Scientist: The target is a HicA family toxin from an addiction module, or possibly one domain of it. What site are we looking at?

Colleague: Mostly a set of beta strands, with a connecting loop and a little of a helix. All structures and binding effects here are computed predictions, not laboratory measurements.

Scientist: The target sequence is: MPKLPKLSGSEVVKALERMGFHQARQRGSHVVMKKVLSQGAVGCVVPMHREVATGTLHGLLKQAAVSPEDFMANL

The starting nanobody is: QLQLVESGGGLVQAGGSLRLSCTASGSTDAIGWFRQGPGKEREFVAYIISSNGKIYYADSVKGRFTISRDNAKNTLYLQMNSLKSEDTAVYYCAALDEDKPIADMVWGKGTRVTVSS

Here is the predicted structure of the unmutated complex.
């Protein structure tokens, strides 16, 4: 299992943008991230905290169909 | 409930042009076009992100297709130039609804484009 680092919400958003996600809209302290795929779309919600809990990060990456390995390659 | 209505499909000779329209009944996070050719899976064509206006094209249509929108009419356009037989498909307007769960797509009924050689 890859070890995800401690990251801010901003760092998570920037990494996802490098992977082709865009910011859809912000709901309070959360940013909705979406990516259009060849046959549909995926997305997740990123809490814009100074430090995103590692369990939360694992969950949002799973929701977005992003492997931890690919995510870390885009930090 | 968000609804998408396409128009503008038809029969056109290879090398020709066609303009598709899609009118949306409400706001979208993103809106664009997909297509499904005979015996093929539905595939992405072009897409506009509502929050920043960024546009994406499939490699197969870059330089030939142009996506645009008229926000006053809540209408999306796809200008298709230099059409090829492989562009023959049902073209679907599709959107990410602001009010639906993440990644749920809303689909129009589609408009048929036939490119004859």
């Amino acid at each position: 299992m890859p070890k995800l680092p401690k990251l801010s919400g901003s760092e998570v958003v920037k990494a996802l943008e490098r992977m082709g996600f865009h910011q859809a809209r912000q709901r309070g302290s959360h940013v909705v991230m979406k990516k259009v795929l060849s046959q549909g779309a995926v997305g997740c919600v990123v809490p814009m905290h100074r430090e995103v809990a590692t369990g939360t990060l694992h969950g949002l990456l799973k929701q977005a169909a992003v492997s931890p390995e690919d995510f870390m390659a885009n930090l | 409930q968000l609804q998408l209505v396409e128009s503008g499909g038809g029969l056109v000779q290879a090398g020709g042009s066609l303009r598709l329209s899609c009118t949306a009944s409400g706001s979208t996070d993103a809106i664009g076009w997909f297509r499904q050719g005979p015996g093929k899976e539905r595939e992405f064509v072009a897409y506009i992100i509502s929050s920043n206006g960024k546009i994406y094209y499939a490699d197969s249509v870059k330089g030939r297709f142009t996506i645009s929108r008229d926000n006053a009419k809540n209408t999306l356009y796809l200008q298709m130039n230099s059409l090829k037989s492989e562009d023959t498909a049902v073209y679907y307007c599709a959107a990410l609804d602001e009010d639906k769960p993440i990644a749920d797509m809303v689909w129009g009924k589609g408009t048929r484009v036939t490119v004859s050689s």

Numbering runs sequentially along each chain, without an antibody scheme. What does S51G+L96I do, in the binder's CDR2 and CDR3 loops?

Colleague: The starting design has no reliable placement on the target, so Ser51 and Leu96 have no known partners. This candidate is expected to be a weaker binder. It cannot be placed either, leaving the decline unexplained.

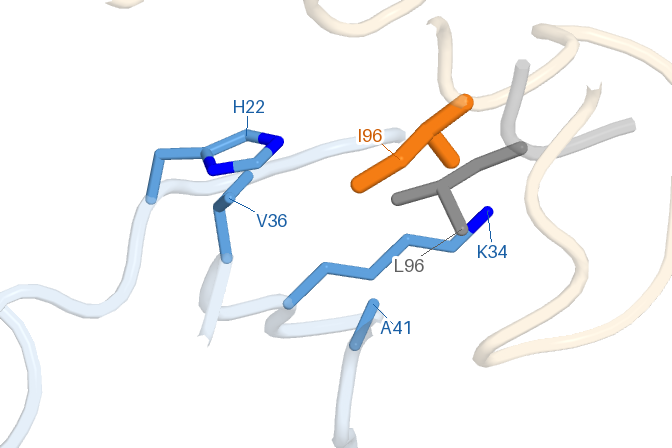
L96I, with the old side chain gray, the new one orange, and target His22, Lys34, Val36 and Ala41 blue. In every panel, a dashed line is a polar contact in that particular model; the discussion ignores those that don't recur across predictions.

Scientist: What about I49Q+S51N, both in CDR2?

Colleague: Neither original residue has assignable contacts. The candidate is inferior to the start by the score. Its position stays uncertain, and I cannot blame either amide alone.

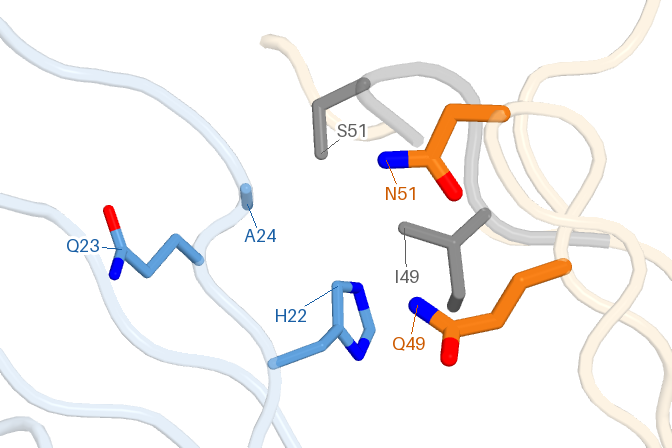
I49Q+S51N beside target His22, Gln23 and Ala24.

Scientist: And Y47V+L96Q?

Colleague: Binder Tyr47 sits just before CDR2, its partners as unclear as those of Leu96. By the model, this candidate is less likely to bind. Both substitutions remove nonpolar surface, but no dependable complex shows whether that is why.

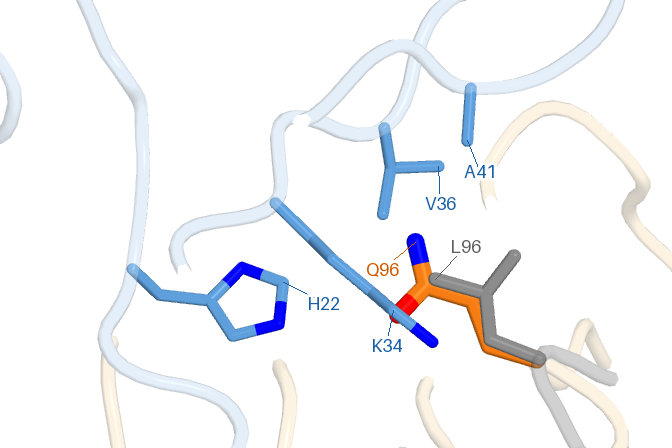
L96Q with target His22, Lys34, Val36 and Ala41.

Scientist: How does S51I+A103P fare?

Colleague: Ser51 and CDR3's Ala103 have no established contacts. The candidate is about level by the score and still lacks a settled placement, so the start remains the incumbent.

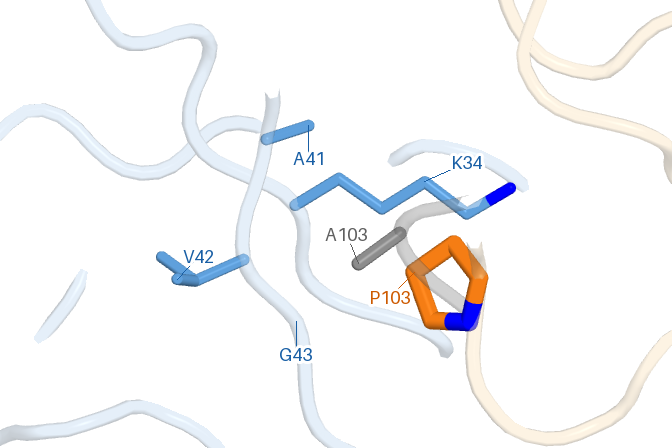
A103P near target Lys34, Ala41, Val42 and Gly43.

Scientist: What of E98P, also in CDR3?

Colleague: What Glu98 touches is unresolved. Predicted binding is essentially unchanged. Proline restricts the backbone, but no clear binding mode emerges, and it is not kept.

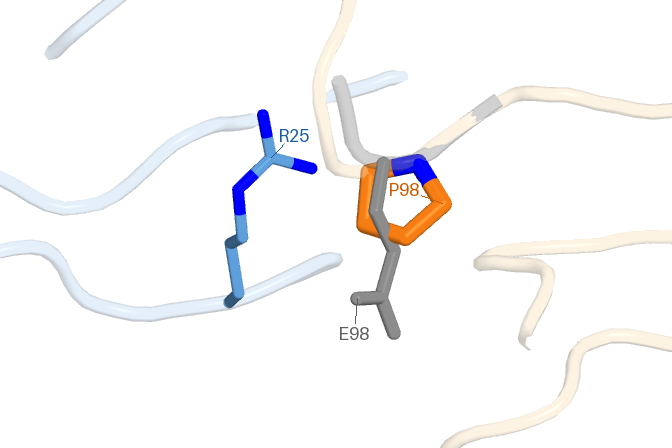
E98P beside target Arg25.

Scientist: And A30I+A103G?

Colleague: Neither alanine, in CDR1 and CDR3 respectively, has a defined partner. The modelled interface improves, and this becomes the incumbent. The nanobody now has a credible placement, with Ile30 against target Val36, while Gly103 makes no lasting contact. A larger hydrophobic side chain plausibly suits that valine, though glycine could help by freeing CDR3, and their effects cannot be separated.

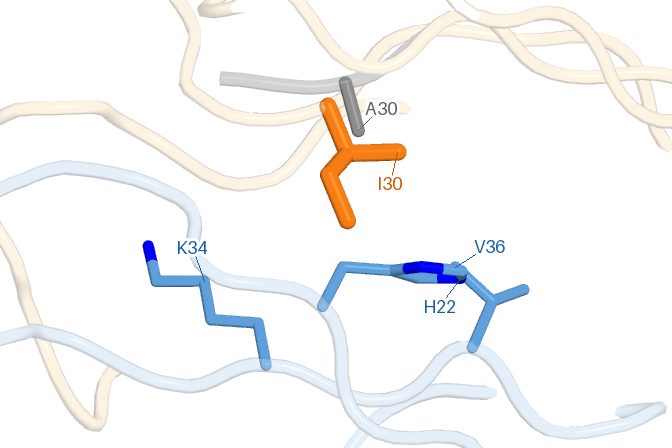
A30I with target His22, Lys34 and Val36.

Scientist: On that background, what does S51H do?

Colleague: Ser51 only grazes target Gln23 and Ala24. The candidate is predicted to bind about as tightly, so the incumbent stays. His51 hydrogen-bonds to the Gln23 backbone and rests on Ala24, apparently with little net benefit.

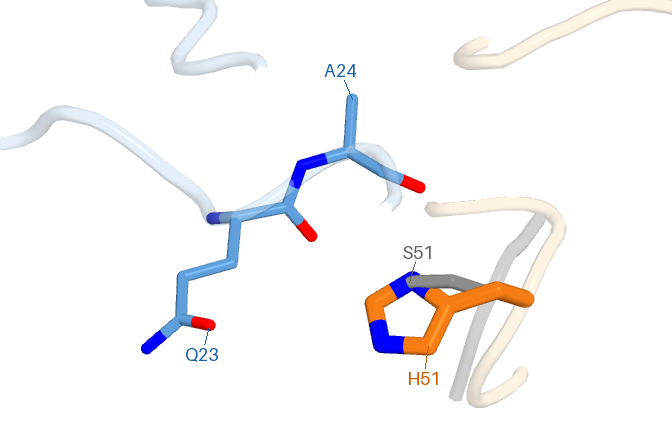
S51H beside target Gln23 and Ala24.

Scientist: What happens with L96V?

Colleague: Leu96 lies against target Lys34 and Ala41. The candidate is far less likely to bind, by the model, and its placement becomes unreliable. Valine is shorter and branches nearer the backbone, so it probably cannot cover that patch.

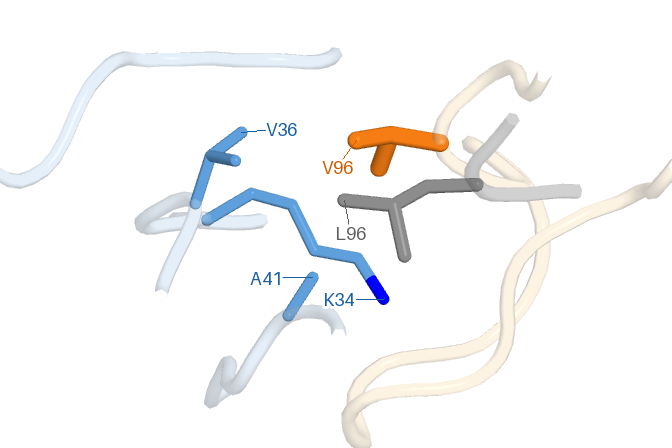
L96V with target Lys34, Val36 and Ala41.

Scientist: And Y47I?

Colleague: Tyr47 hydrogen-bonds to target His22 and leans on Val36. The modelled interface deteriorates sharply, leaving no trustworthy arrangement. Isoleucine lacks both ring and hydroxyl, which likely let tyrosine serve a polar and a nonpolar neighbour at once.

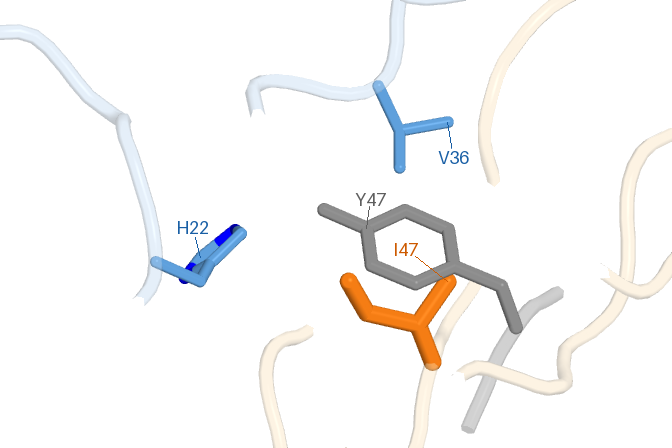
Y47I beside target His22 and Val36.

Scientist: How about Y56N+M105Y?

Colleague: Tyr56, just past CDR2, touches target His22, and Met105 in CDR3 meets Gly40 in the target's loop. The candidate is predicted to bind more weakly, and its orientation is uncertain. Losing a ring beside His22 or crowding the loop could each be responsible.

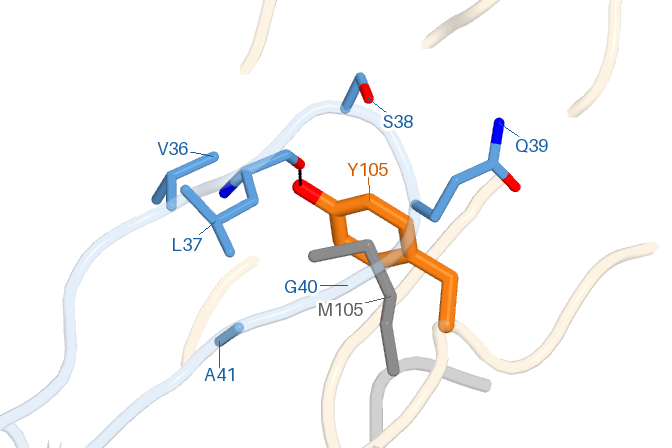
M105Y with the target stretch from Val36 to Ala41.

Scientist: What does the combination S51H+E98P give?

Colleague: In the incumbent, Ser51 skims target Gln23 and Ala24, while Glu98 lies against target Arg25 in a salt bridge. The pair is superior by the score, and both are carried forward. His51 again bonds to the Gln23 backbone and contacts Ala24, and Pro98 trades the salt bridge for a backbone hydrogen bond to Arg25. Neither helped alone, although E98P was tried only on the start. Proline may stiffen a loop that is now positioned, or the two may cooperate.

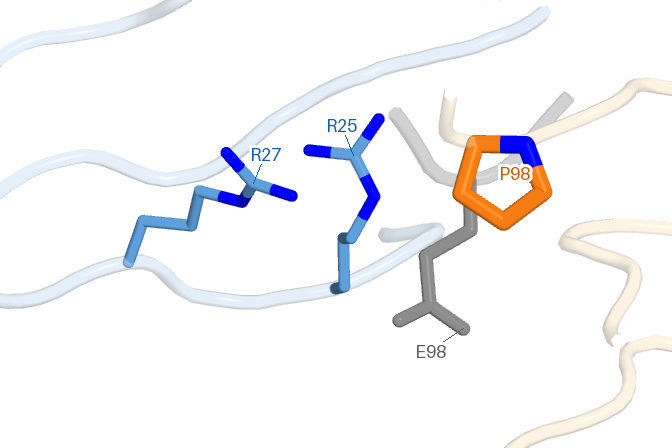
E98P with target Arg25 and Arg27.

Scientist: And I102P, further along CDR3?

Colleague: Ile102 sits on target Lys34, Gly43 and Cys44. This candidate is expected to be a stronger binder and becomes the incumbent. Pro102 keeps those partners and adds Val32. Elsewhere, binder Phe34 reaches target Gly40, the Asp97 backbone hydrogen-bonds to target Lys34, and Asp99 forms a salt bridge with target Arg27, though Pro98 loses its bond to Arg25. Such scattered changes suggest that proline reshapes the loop to fit the strands.

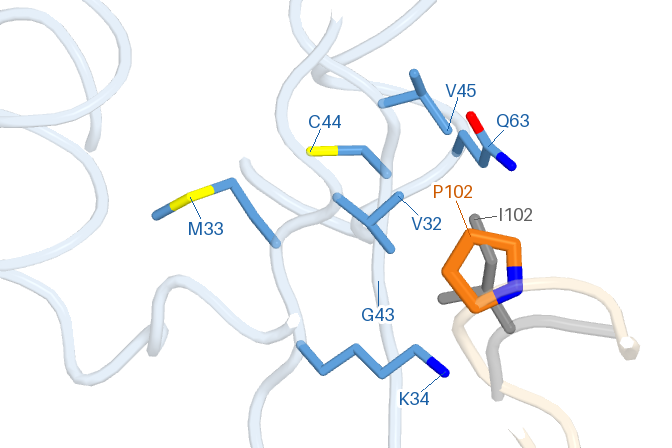
I102P among target residues including Val32, Lys34, Gly43 and Cys44.

Scientist: What about G103R, next door?

Colleague: Gly103 lightly brushes target Ala41, Val42 and Gly43. With arginine, the modelled interface deteriorates. Arg103 only grazes Ala41, while Pro102 loses target Val32 and Cys44, and binder Phe34 loses Gly40. The bulky side chain seems to disturb neighbouring packing without finding a partner for its charge.

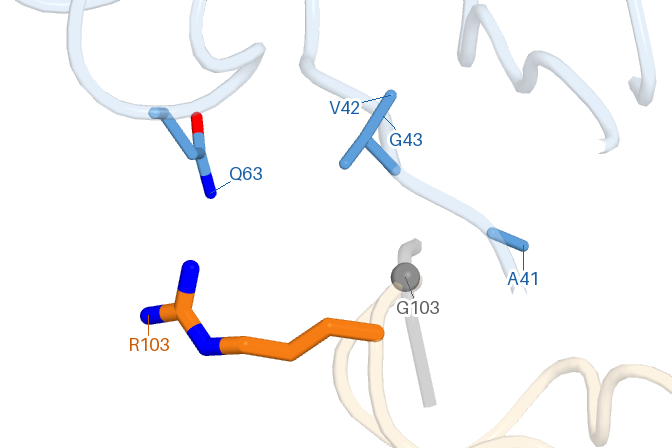
G103R near target Ala41, Val42, Gly43 and Gln63.

Scientist: How does D29N fare, in CDR1?

Colleague: Asp29 touches target Ala24 and Lys34 and forms salt bridges with Arg25 and Lys34. The candidate is predicted to bind much more weakly, with no reliable placement. Asparagine is similar in size but neutral, which points to the charge mattering.

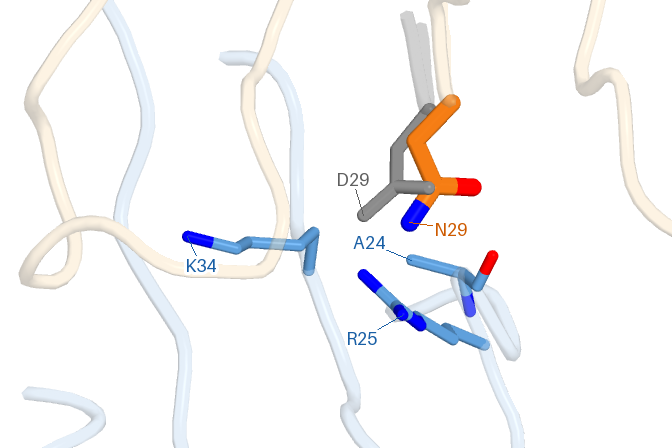
D29N beside target Ala24, Arg25 and Lys34.

Scientist: And D104E, in CDR3?

Colleague: Asp104 has no persistent contact with the target. By the model, the candidate is more likely to bind, so it takes over as incumbent. Glu104 has no regular partner either, and the contacts do not explain the gain.

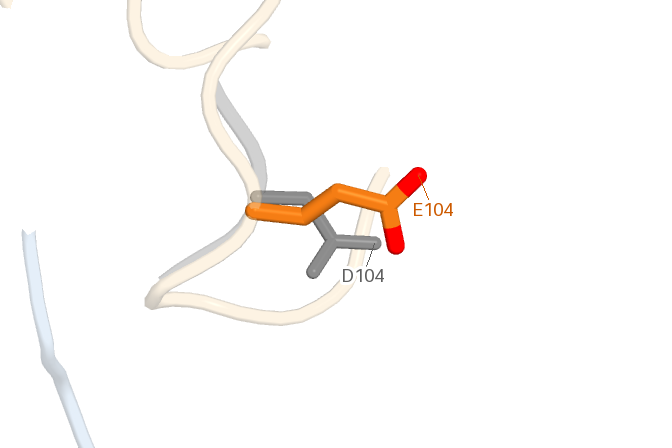
D104E, with no target residue close enough to draw.

Scientist: What does D29W do?

Colleague: Asp29 still rests by target Ala24 and bridges Arg25 and Lys34. The candidate is far inferior by the score and cannot be placed with confidence. Tryptophan removes the charge and probably crowds the site too.

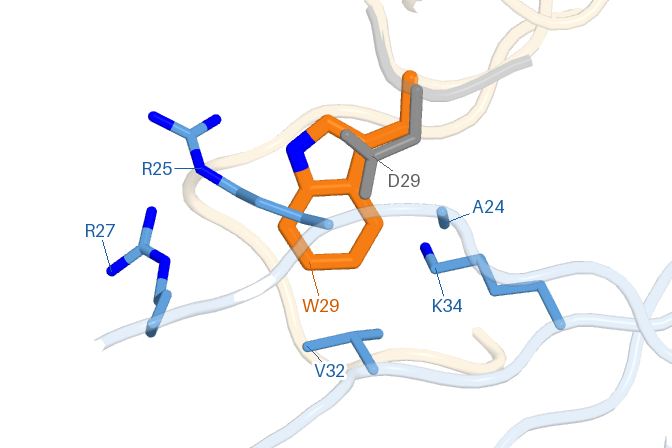
D29W with target Ala24, Arg25, Arg27, Val32 and Lys34.

Scientist: And D29E?

Colleague: It replaces the same aspartate, paired with target Arg25 and Lys34. The result is expected to be a much weaker binder, again without a dependable orientation. Glutamate keeps the charge but adds a methylene, so the acid's exact reach appears to matter as well.

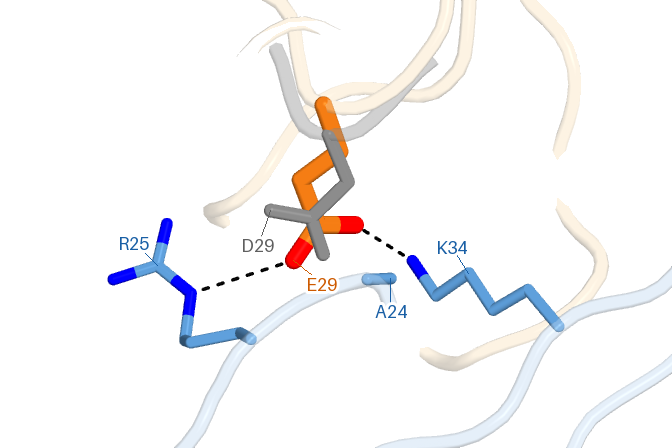
D29E beside target Ala24, Arg25 and Lys34.

Scientist: Which design is best overall?

Colleague: The one carrying A30I+S51H+E98P+I102P+A103G+D104E. It is far superior to the start by the score, and its interface is confidently predicted. Its sequence is: QLQLVESGGGLVQAGGSLRLSCTASGSTDIIGWFRQGPGKEREFVAYIISHNGKIYYADSVKGRFTISRDNAKNTLYLQMNSLKSEDTAVYYCAALDPDKPPGEMVWGKGTRVTVSS

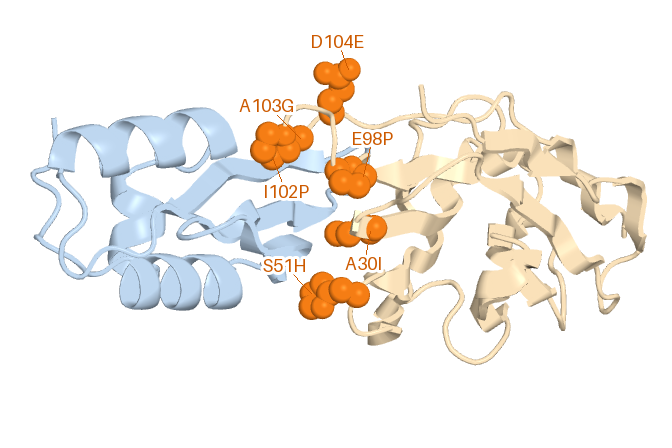
The whole final complex, with the target pale blue, the binder pale orange, and side chains that differ from the start as orange spheres.

Scientist: So what does this target want from a binder?

Colleague: The predictions favor short acids facing its basic strand residues: binder Asp29 against Arg25 and Lys34, and Asp99 against Arg27. They favor hydrophobic cover for target Val36, from Ile30, Phe34, Phe44 and Tyr47. That tyrosine also hydrogen-bonds to target His22, which binder Ile49 and Tyr56 flank, while His51 bonds to the neighbouring backbone. At the target's loop, binder Glu41 hydrogen-bonds to Gln39, and the Phe44 backbone pairs with that of Ser38.

In CDR3, the preferred pattern is leucine at 96 across target Lys34 and Ala41, prolines at 98 and 102, glycine at 103, and methionine at 105 against target Gly40 and Ala41. Glutamate at 104 is favored for reasons that remain unclear. The predictions argue against neutralizing or lengthening Asp29, shortening Leu96, swapping Tyr47 for a branched aliphatic residue, or putting a bulky arginine at 103.